# Designing an antibody Fv against ribonuclease VapC

An arginine in a loop near the C-terminus of the bacterial ribonuclease VapC stood out in this binding site. The starting antibody Fv held it between two glutamates, one from VH and one from VL. Every structure and binding outcome described here was computed, and none was measured.

The target sequence: MITAVDSSVLLDVFLPDPDHGPASAAALRRCLAEGSLIACDVVWAEVAPRFPSEDLVRRAMGELGVAFVAQDEETALLAGSAWRAYRRAGGRRERLVPGFLVGAHARLRADRLLTRDRGFYRRWFRGLRLVEPTP

The starting Fv: VH: EVQLVESGGGVVQPGRSLRLSCAASEFTVRDNHMHWVRQAPGKGLEWVALIKAESDRKYYADSVKGRFTISRDNSKNTLYLQMNSLRAEDTAVYYCARESVDPTDGYNGMDVWGQGTTVTVSS VL: EIVMTQSPAFMSATPGDKVNISCKASQDINDHLNWYQQKPGEAAIFIIQEASEPAPGISPRFSGSGYGTDFTLTINNIESEDAAYYFCLQGYIYPETFGGGTKVEIK

Folding the sequences together gives this model.
């Protein structure tokens, strides 16, 4: 089982968030025990500013067992297709929302996505299996 | 209509091999997660194997791992199950099924099933 | 592998009854539980996804509930055409695993 993770869950641990941190940490440990954890380049970039150096980011992600798995042409084009559907449904954002890249990466490179943002991914990535941190 | 049709079942001796085929109509096999599910006579359903949409990632039930191989041929729009080292306990009706993963209409379930093909493994 | 336990194995119902079928997972599977209906000699039909969301075209008499380890399929105002086997399937982790099934007879 390969689990992609988004930045909301990781930031709950790294900030830490006093309300969401324990549940997100437990979900990460469970998903790692069930297989492997991955995160795309967008997620790594969103997490990195919480740390004073790149070495500390690498260490923290390594301790959680989160592997870097980059976007590729197929994931980028799938993100673009989901973005097109968003625009056709009346979406007004002028630039691609990063969640489309995260969802597309999870769809093609993982079996499920660990996130706290079920509503977005249920709307724009139907058929993507989601895991949520639960208290 | 959207349809799956299995073929290649038959009666075989233990230790032999069979290849099952599943032909798809009005949808593309590569664009979907494709499953094999079996049902032994008088028993419940057993999940057997999966090939992920647009990838070569495959997963198997422990009972068949190492003996069965799921695959697809995109040019023929056909799913396969290669069954090697067959055992009496592999006797079942074998169904193929689609899990639609379309970002706009997909479901997290097997929404299209074939009619099944029967495999009997006996001495 | 996750073991799915269904109960009861068999039940008989009268038209108009409300029927509940239980499915219990050996570990937390979130809401990654689907329900399937199978009539004798036929392939299964997808009826509920993610514990509670109906499949397309399924009668509103069917509903599902649960999260974690305990799940229920409810058939309201049961009709003779609902006589079938019902199976739960967890999709939380591979291998996916079915419950043992519940046979529902009418009258």
């Amino acid at each position: 089982m390969i689990t992609a993770v988004d930045s909301s869950v990781l930031l709950d641990v790294f900030l830490p968030d006093p309300d969401h941190g324990p549940a997100s940490a437990a979900a990460l440990r469970r998903c790692l025990a069930e297989g492997s954890l991955i995160a795309c380049d967008v997620v790594w970039a969103e997490v990195a500013p919480r740390f004073p150096s790149e070495d500390l980011v690498r260490r923290a992600m390594g301790e959680l067992g989160v592997a870097f798995v980059a976007q590729d042409e197929e994931t980028a084009l799938l993100a673009g297709s989901a973005w097109r559907a968003y625009r056709r449904a009346g979406g007004r954002r002028e630039r691609l929302v990063p969640g489309f890249l995260v969802g597309a990466h999870a769809r093609l490179r993982a079996d499920r996505l660990l996130t706290r943002d079920r509503g977005f991914y249920r709307r724009w990535f139907r058929g993507l299996r989601l895991v949520e941190p639960t208290p | 209509e959207v349809q799956l049709v299995e073929s290649g079942g038959g009666v075989v001796q233990p230790g032999r091999s069979l290849r099952l085929s599943c032909a798809a109509s009005e949808f593309t096999v590569r664009d979907n997660h494709m499953h094999w599910v079996r049902q032994a006579p008088g028993k419940g359903l057993e999940w057997v194997a999966l090939i992920k949409a647009e990838s070569d990632r495959k997963y198997y039930a422990d009972s068949v791992k190492g003996r069965f191989t799921i695959s697809r041929d995109n040019s023929k729009n056909t799913l396969y199950l290669q069954m090697n080292s067959l055992r009496a306990e592999d006797t079942a009706v074998y169904y193929c099924a689609r899990e639609s993963v379309d970002p706009t209409d997909g479901y997290n379930g097997m929404d299209v099933w074939g009619q099944g093909t029967t495999v009997t493994v006996s001495s | 592998e996750i073991v799915m336990t269904q109960s009861p194995a068999f039940m008989s119902a009268t038209p108009g009854d409300k029927v509940n079928i239980s499915c219990k997972a050996s570990q937390d599977i979130n809401d990654h539980l689907n329900w399937y209906q199978q009539k004798p000699g036929e392939a299964a039909i997808f009826i509920i996804q993610e514990a509670s969301e109906p499949a397309p075209g399924i009668s509103p008499r069917f509903s599902g509930s649960g999260y974690g380890t305990d799940f229920t399929l409810t058939i309201n105002n049961i009709e003779s055409e609902d006589a079938a086997y019902y199976f739960c399937l967890q999709g939380y982790i591979y291998p996916e695993t079915f419950g043992g099934g519940t046979k529902v007879e009418i009258k």

That arginine was Arg129, and its partners were VH Glu99 and VL Glu96. Antibody residues are marked VH or VL and numbered sequentially along each chain, while unmarked residues belong to the target. Each variant was compared with the parent sequence, meaning the best design up to that point.

1. VH Pro103Ile replaced a CDR-H3 proline that rested on Leu78 and Phe125 and shared a backbone hydrogen bond with Arg126. Predicted binding was improved, and this variant became the parent sequence. Isoleucine kept those contacts and also reached Ser81 and Ala82 on the helix. Its branched, nonpolar side chain probably filled this patch more completely than the compact proline ring.

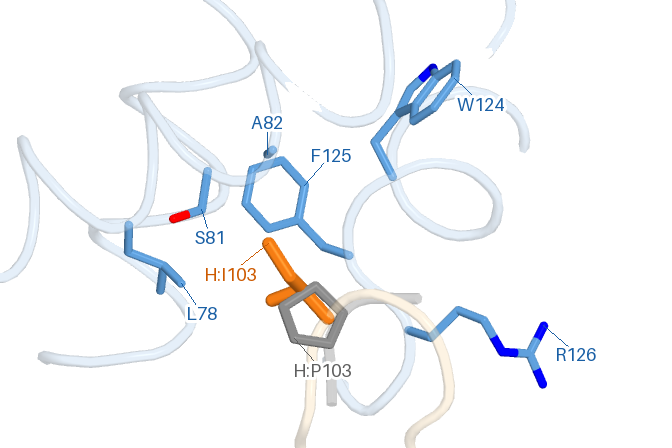
VH Pro103Ile is shown with the old side chain in gray, the new one in orange, and target Leu78, Ser81, Ala82, Trp124, Phe125 and Arg126 in blue. Only one of the repeated predictions is pictured each time, with dashes for its possible hydrogen bonds; the description keeps to bonds found in a majority of the models.

2. VH Lys52Asn altered a CDR-H2 lysine that lay against Asp111 and formed a salt bridge with it. The variant was far inferior by the score. Asparagine only grazed Leu108, and the neighboring contacts rearranged. VH Glu54 traded Arg107 for Arg109 and approached the like-charged Asp72, while the VH Glu99 bridge to Arg129 and the VH Val101 backbone bond to Arg107 disappeared. The long, positive lysine apparently helped position both heavy-chain loops.

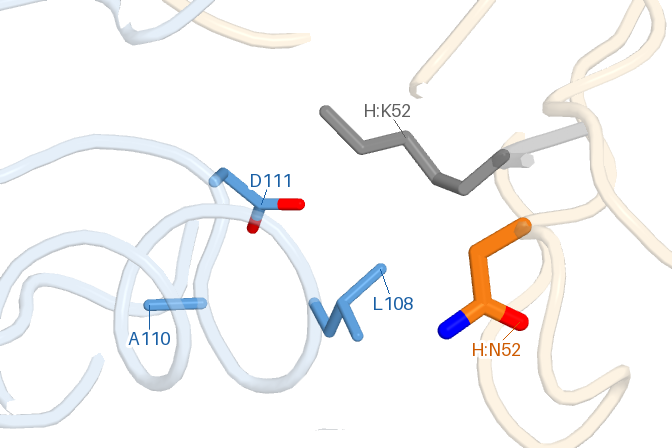
VH Lys52Asn is shown with target Leu108, Ala110 and Asp111.

3. VH Ala53Gln enlarged the next residue, which had made only faint contact with Arg107. The replacement was predicted to be deleterious. Glutamine settled against Arg107 and Leu108, but VH Glu54 lost its salt bridge to Arg107. The added bulk may have disturbed its neighbors more than the new packing could repay.

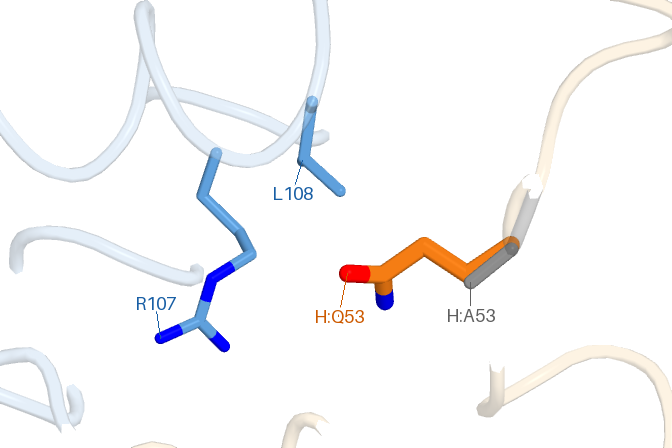
VH Ala53Gln appears beside target Arg107 and Leu108.

4. VL His32Asn changed a CDR-L1 histidine that hydrogen-bonded to the backbone of Leu130. This variant was superior by the score and became the parent sequence, with VH Ile103 retained. Asparagine preserved the bond. Nearby, VL Asp28 gained a hydrogen bond to Thr134, and Arg122 exchanged its salt bridge with VL Glu53 for one with VL Asp31 while packing against VL Glu50. The smaller amide may have let the loop sit more comfortably.

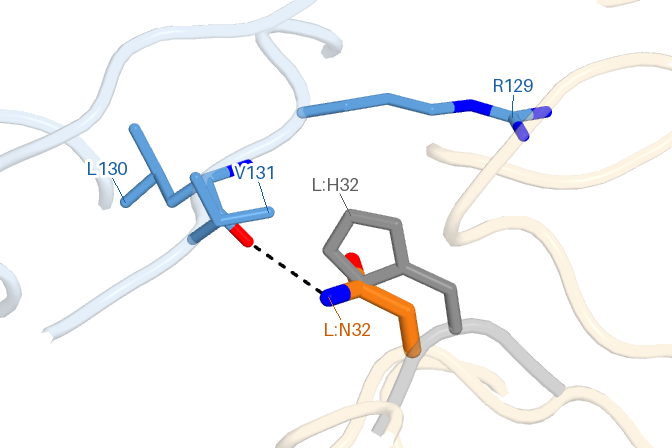
VL His32Asn is drawn with target Arg129, Leu130 and Val131.

5. VH Asp105Gly removed a CDR-H3 side chain that only brushed Arg126. Predicted binding was reduced. Glycine stayed just as peripheral, and although two hydrogen bonds to the Gly127 backbone formed elsewhere, VH Lys52 lost its packing on Asp111, VH Arg57 its bond to Ala110, and VH Val101 its bond to Arg107. A more flexible loop could explain these indirect effects.

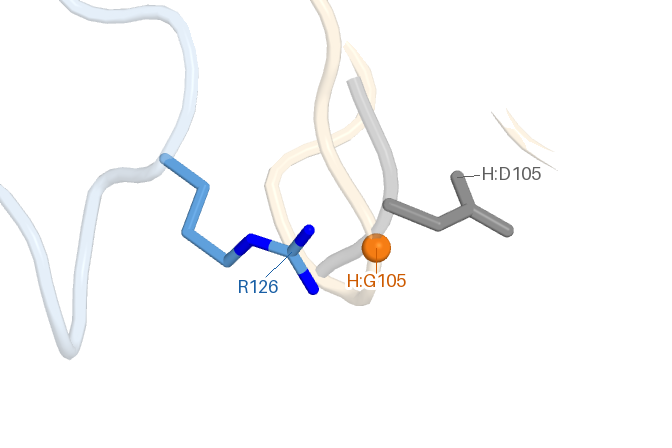
VH Asp105Gly is shown near target Arg126.

6. VL Glu53Asp shortened a CDR-L2 acid that formed a salt bridge with Arg126. The replacement was predicted to be neutral, so the parent sequence stayed. Aspartate made no lasting contact with the target, which suggests that this bridge had contributed little.

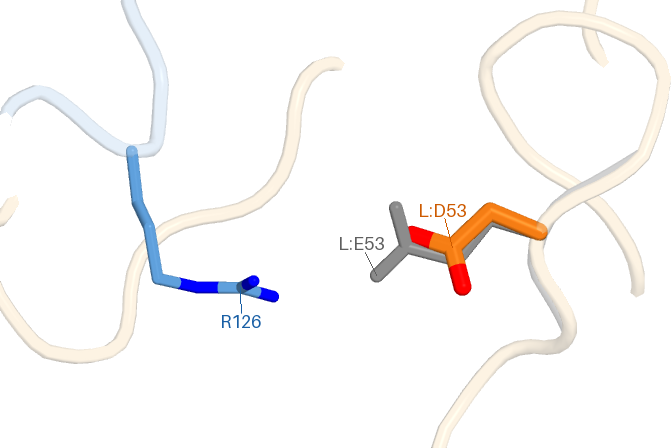
VL Glu53Asp is pictured with target Arg126.

7. VH Thr104Ser took a methyl group from a CDR-H3 residue that scarcely met Arg126. Predicted binding was unchanged. Serine had the same glancing contact, so the methyl was probably doing little at the interface.

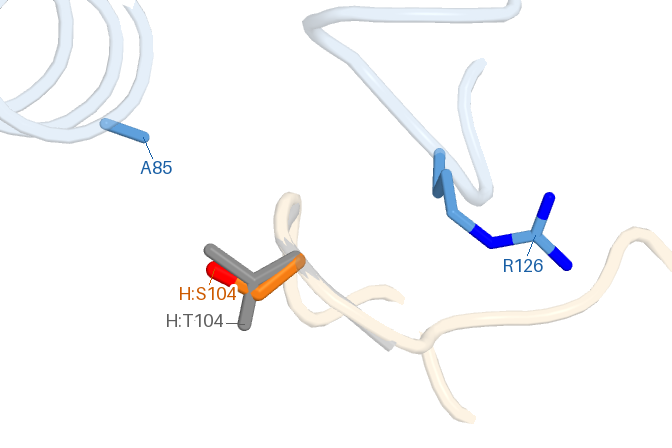
VH Thr104Ser appears with target Ala85 and Arg126.

8. VH Tyr107Phe removed the hydroxyl from a CDR-H3 ring that skimmed Arg126 and Gly127. The variant scored about level with the parent sequence. Phenylalanine only skimmed Gly127, and the backbone bond from VH Gly106 to Arg126 was lost. Neither that bond nor the hydroxyl seemed essential.

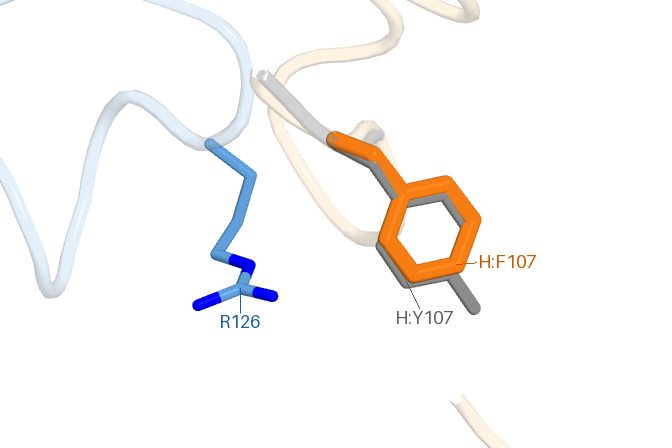
VH Tyr107Phe is shown beside target Arg126.

9. VL Gly91Ala added a methyl group in CDR-L3, where the glycine backbone hydrogen-bonded to Arg129. This was predicted to be neutral. The bond survived, as might be expected of a contact that needs no side chain, and VL Tyr94 gained packing on Arg129.

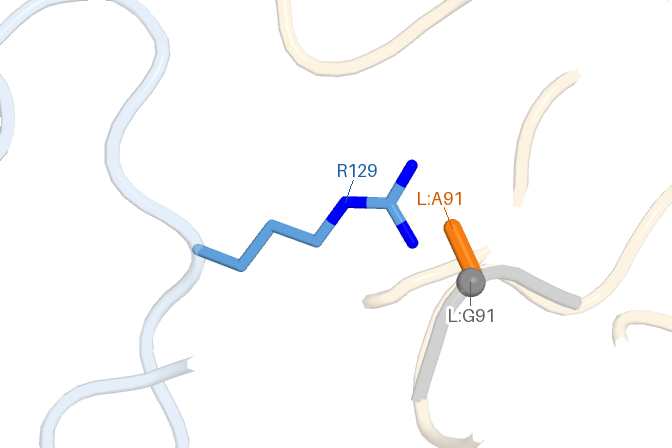
VL Gly91Ala is drawn with target Arg129.

10. VL Asp31Phe put an aromatic ring in place of a CDR-L1 acid that bridged Arg118 and Arg122. Predicted binding was essentially unchanged. Phenylalanine lay against Arg118, Leu130 and Glu132, and VL Asn30 also packed on Glu132. The added surface contact may have offset the lost charge pairing.

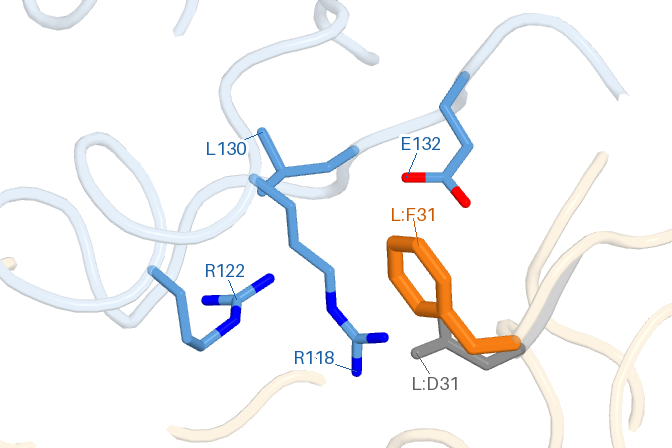
VL Asp31Phe is shown with target Arg118, Arg122, Leu130 and Glu132.

11. VL Gly91Gln placed a longer, polar side chain on the glycine whose backbone bonded to Arg129. The variant was comparable to the parent sequence by the score. Glutamine kept the bond and packed against Arg129, as did VL Tyr94. With glycine, alanine and glutamine performing alike, the backbone was probably what counted here.

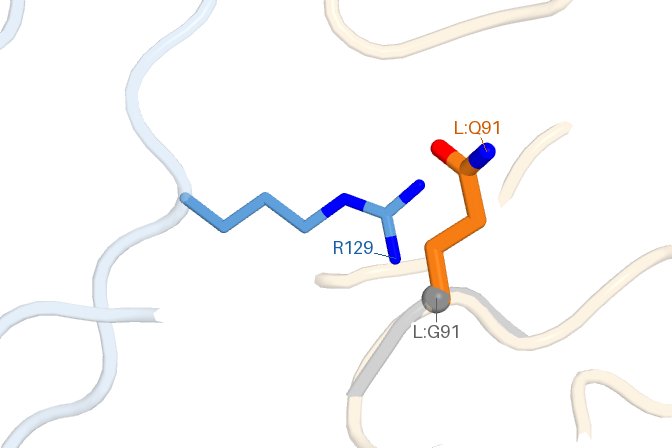
VL Gly91Gln appears beside target Arg129.

12. VL Asn30Lys introduced a positive charge where a CDR-L1 asparagine hydrogen-bonded to the backbone of Glu132. Predicted binding was sharply reduced. Lysine lost that bond and sat close to target Arg30. The disturbance reached the heavy chain, where VH Val101 and VH Ile103 lost their backbone bonds and VH Lys52 no longer packed on Asp111. Charge repulsion, together with the missing hydrogen bond, plausibly shifted the whole Fv.

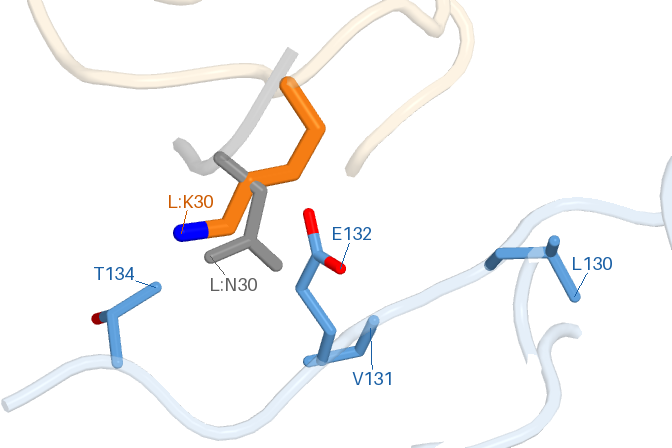
VL Asn30Lys is pictured with target Leu130, Val131, Glu132 and Thr134.

13. VH Asp102Pro constrained CDR-H3 at a residue that hardly contacted Arg126. The variant was inferior by the score. Proline packed on Arg107 and bonded to it through the backbone, while VH Asp105 and VH Asn108 gained polar contacts. However, VH Val101 lost its bond to Arg107, VH Arg57 its bond to Ala110, and VH Lys52 its packing on Asp111. These losses matched those of VH Asp105Gly, suggesting that reshaping CDR-H3 also unsettled CDR-H2.

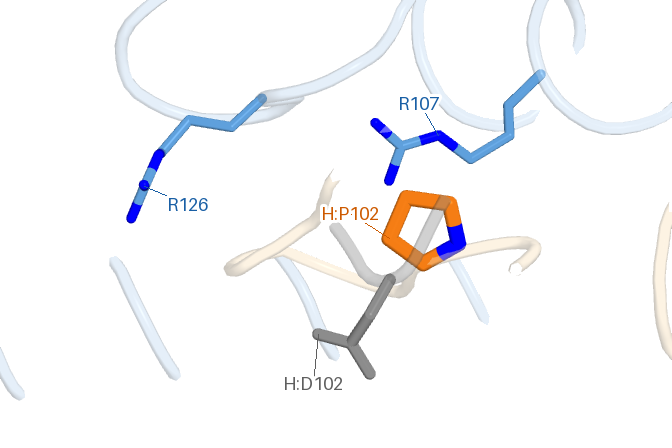
VH Asp102Pro is shown with target Arg107 and Arg126.

14. VH Ile103Tyr exchanged the isoleucine that covered Leu78, Ser81, Ala82 and Phe125 for an aromatic residue. The replacement was predicted to be deleterious. Tyrosine kept the backbone bond to Arg126 but packed only on Leu78, and VH Gly106 lost its own bond to Arg126. The patch seemed to suit a medium-sized aliphatic group better than either proline or a long, flat ring.

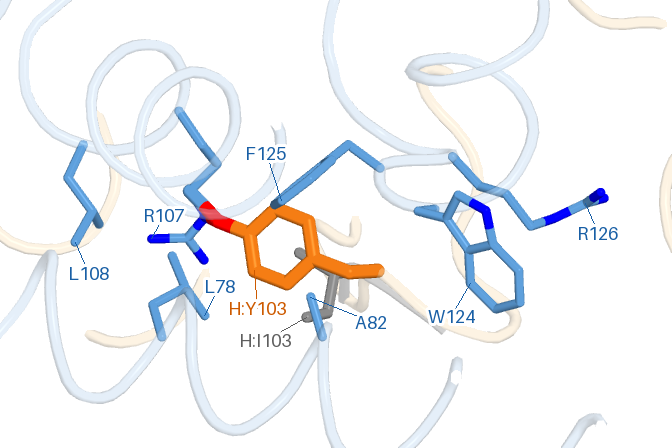
VH Ile103Tyr is drawn with target Leu78, Ala82, Arg107, Leu108, Trp124, Phe125 and Arg126.

15. VH Glu54Asn neutralized a CDR-H2 acid that, in this parent sequence, sat near the like-charged Glu74. Predicted binding was unchanged. Asparagine made only light contact with Glu74, Arg107 and Leu108. Any repulsion it relieved was presumably weak.

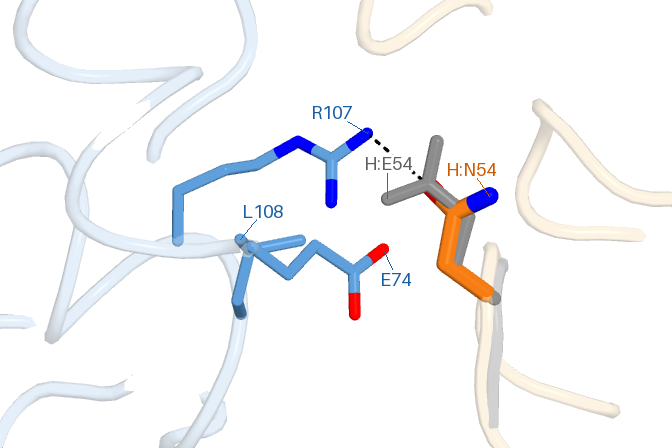
VH Glu54Asn appears with target Glu74, Arg107 and Leu108.

16. VL Asp31Asn swapped the acid that bridged Arg118 and Arg122 for its uncharged amide. This was predicted to be neutral. Asparagine hydrogen-bonded to Arg118, while VH Gly106 lost its bond to Arg126 and VL Tyr92 its packing on Glu34. As with phenylalanine, the position appeared to manage without a negative charge.

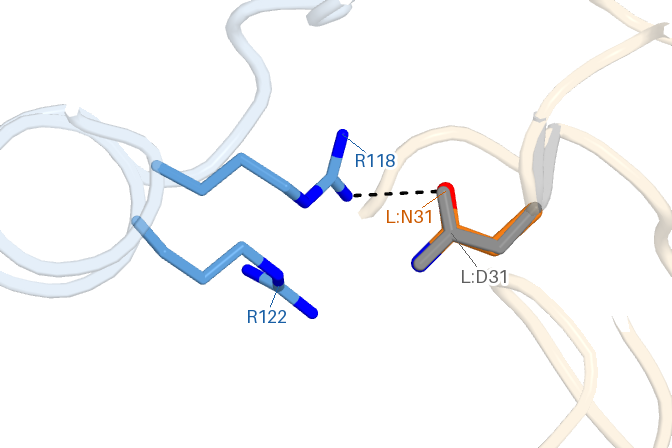
VL Asp31Asn is shown beside target Arg118 and Arg122.

The best design overall was VH Pro103Ile + VL His32Asn. Its predicted binding was greatly improved over the starting Fv, and its interface was modeled with confidence.

The final Fv: VH: EVQLVESGGGVVQPGRSLRLSCAASEFTVRDNHMHWVRQAPGKGLEWVALIKAESDRKYYADSVKGRFTISRDNSKNTLYLQMNSLRAEDTAVYYCARESVDITDGYNGMDVWGQGTTVTVSS VL: EIVMTQSPAFMSATPGDKVNISCKASQDINDNLNWYQQKPGEAAIFIIQEASEPAPGISPRFSGSGYGTDFTLTINNIESEDAAYYFCLQGYIYPETFGGGTKVEIK

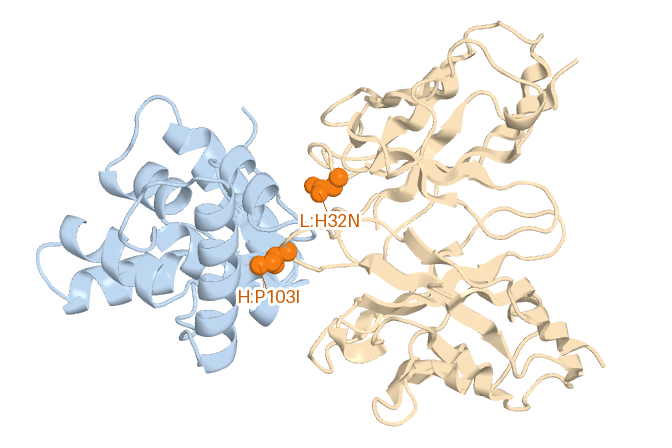
The whole final complex is shown with the target in pale blue, the Fv in pale orange, and the side chains that differ from the start as orange spheres.

For this target, the predictions favor a positive side chain at VH 52 to meet Asp111, and a branched aliphatic one at VH 103 to cover Leu78, Ser81, Ala82 and Phe125. They also favor small, neutral amides at VL 30 and VL 32 to bond with the backbone of Glu132 and Leu130. The modeled interface further relied on VH Glu99 and VL Glu96 around Arg129, VH Arg57 and VH Tyr59 at Asp111, VH Val101 at Arg107, and VL Tyr92 against Arg30, Glu34, Arg112 and Val131, although none of these was varied.

The replacements tried at VH 54, 104 and 107 and at VL 31, 53 and 91 made little predicted difference, even when salt bridges were lost. The predictions argue against removing the VH 52 lysine, placing a positive charge near target Arg30, adding bulk at VH 53, or putting tyrosine at VH 103. They also disfavor proline at VH 102 and glycine at VH 105, where residues with almost no target contact still seemed to hold the loop in shape.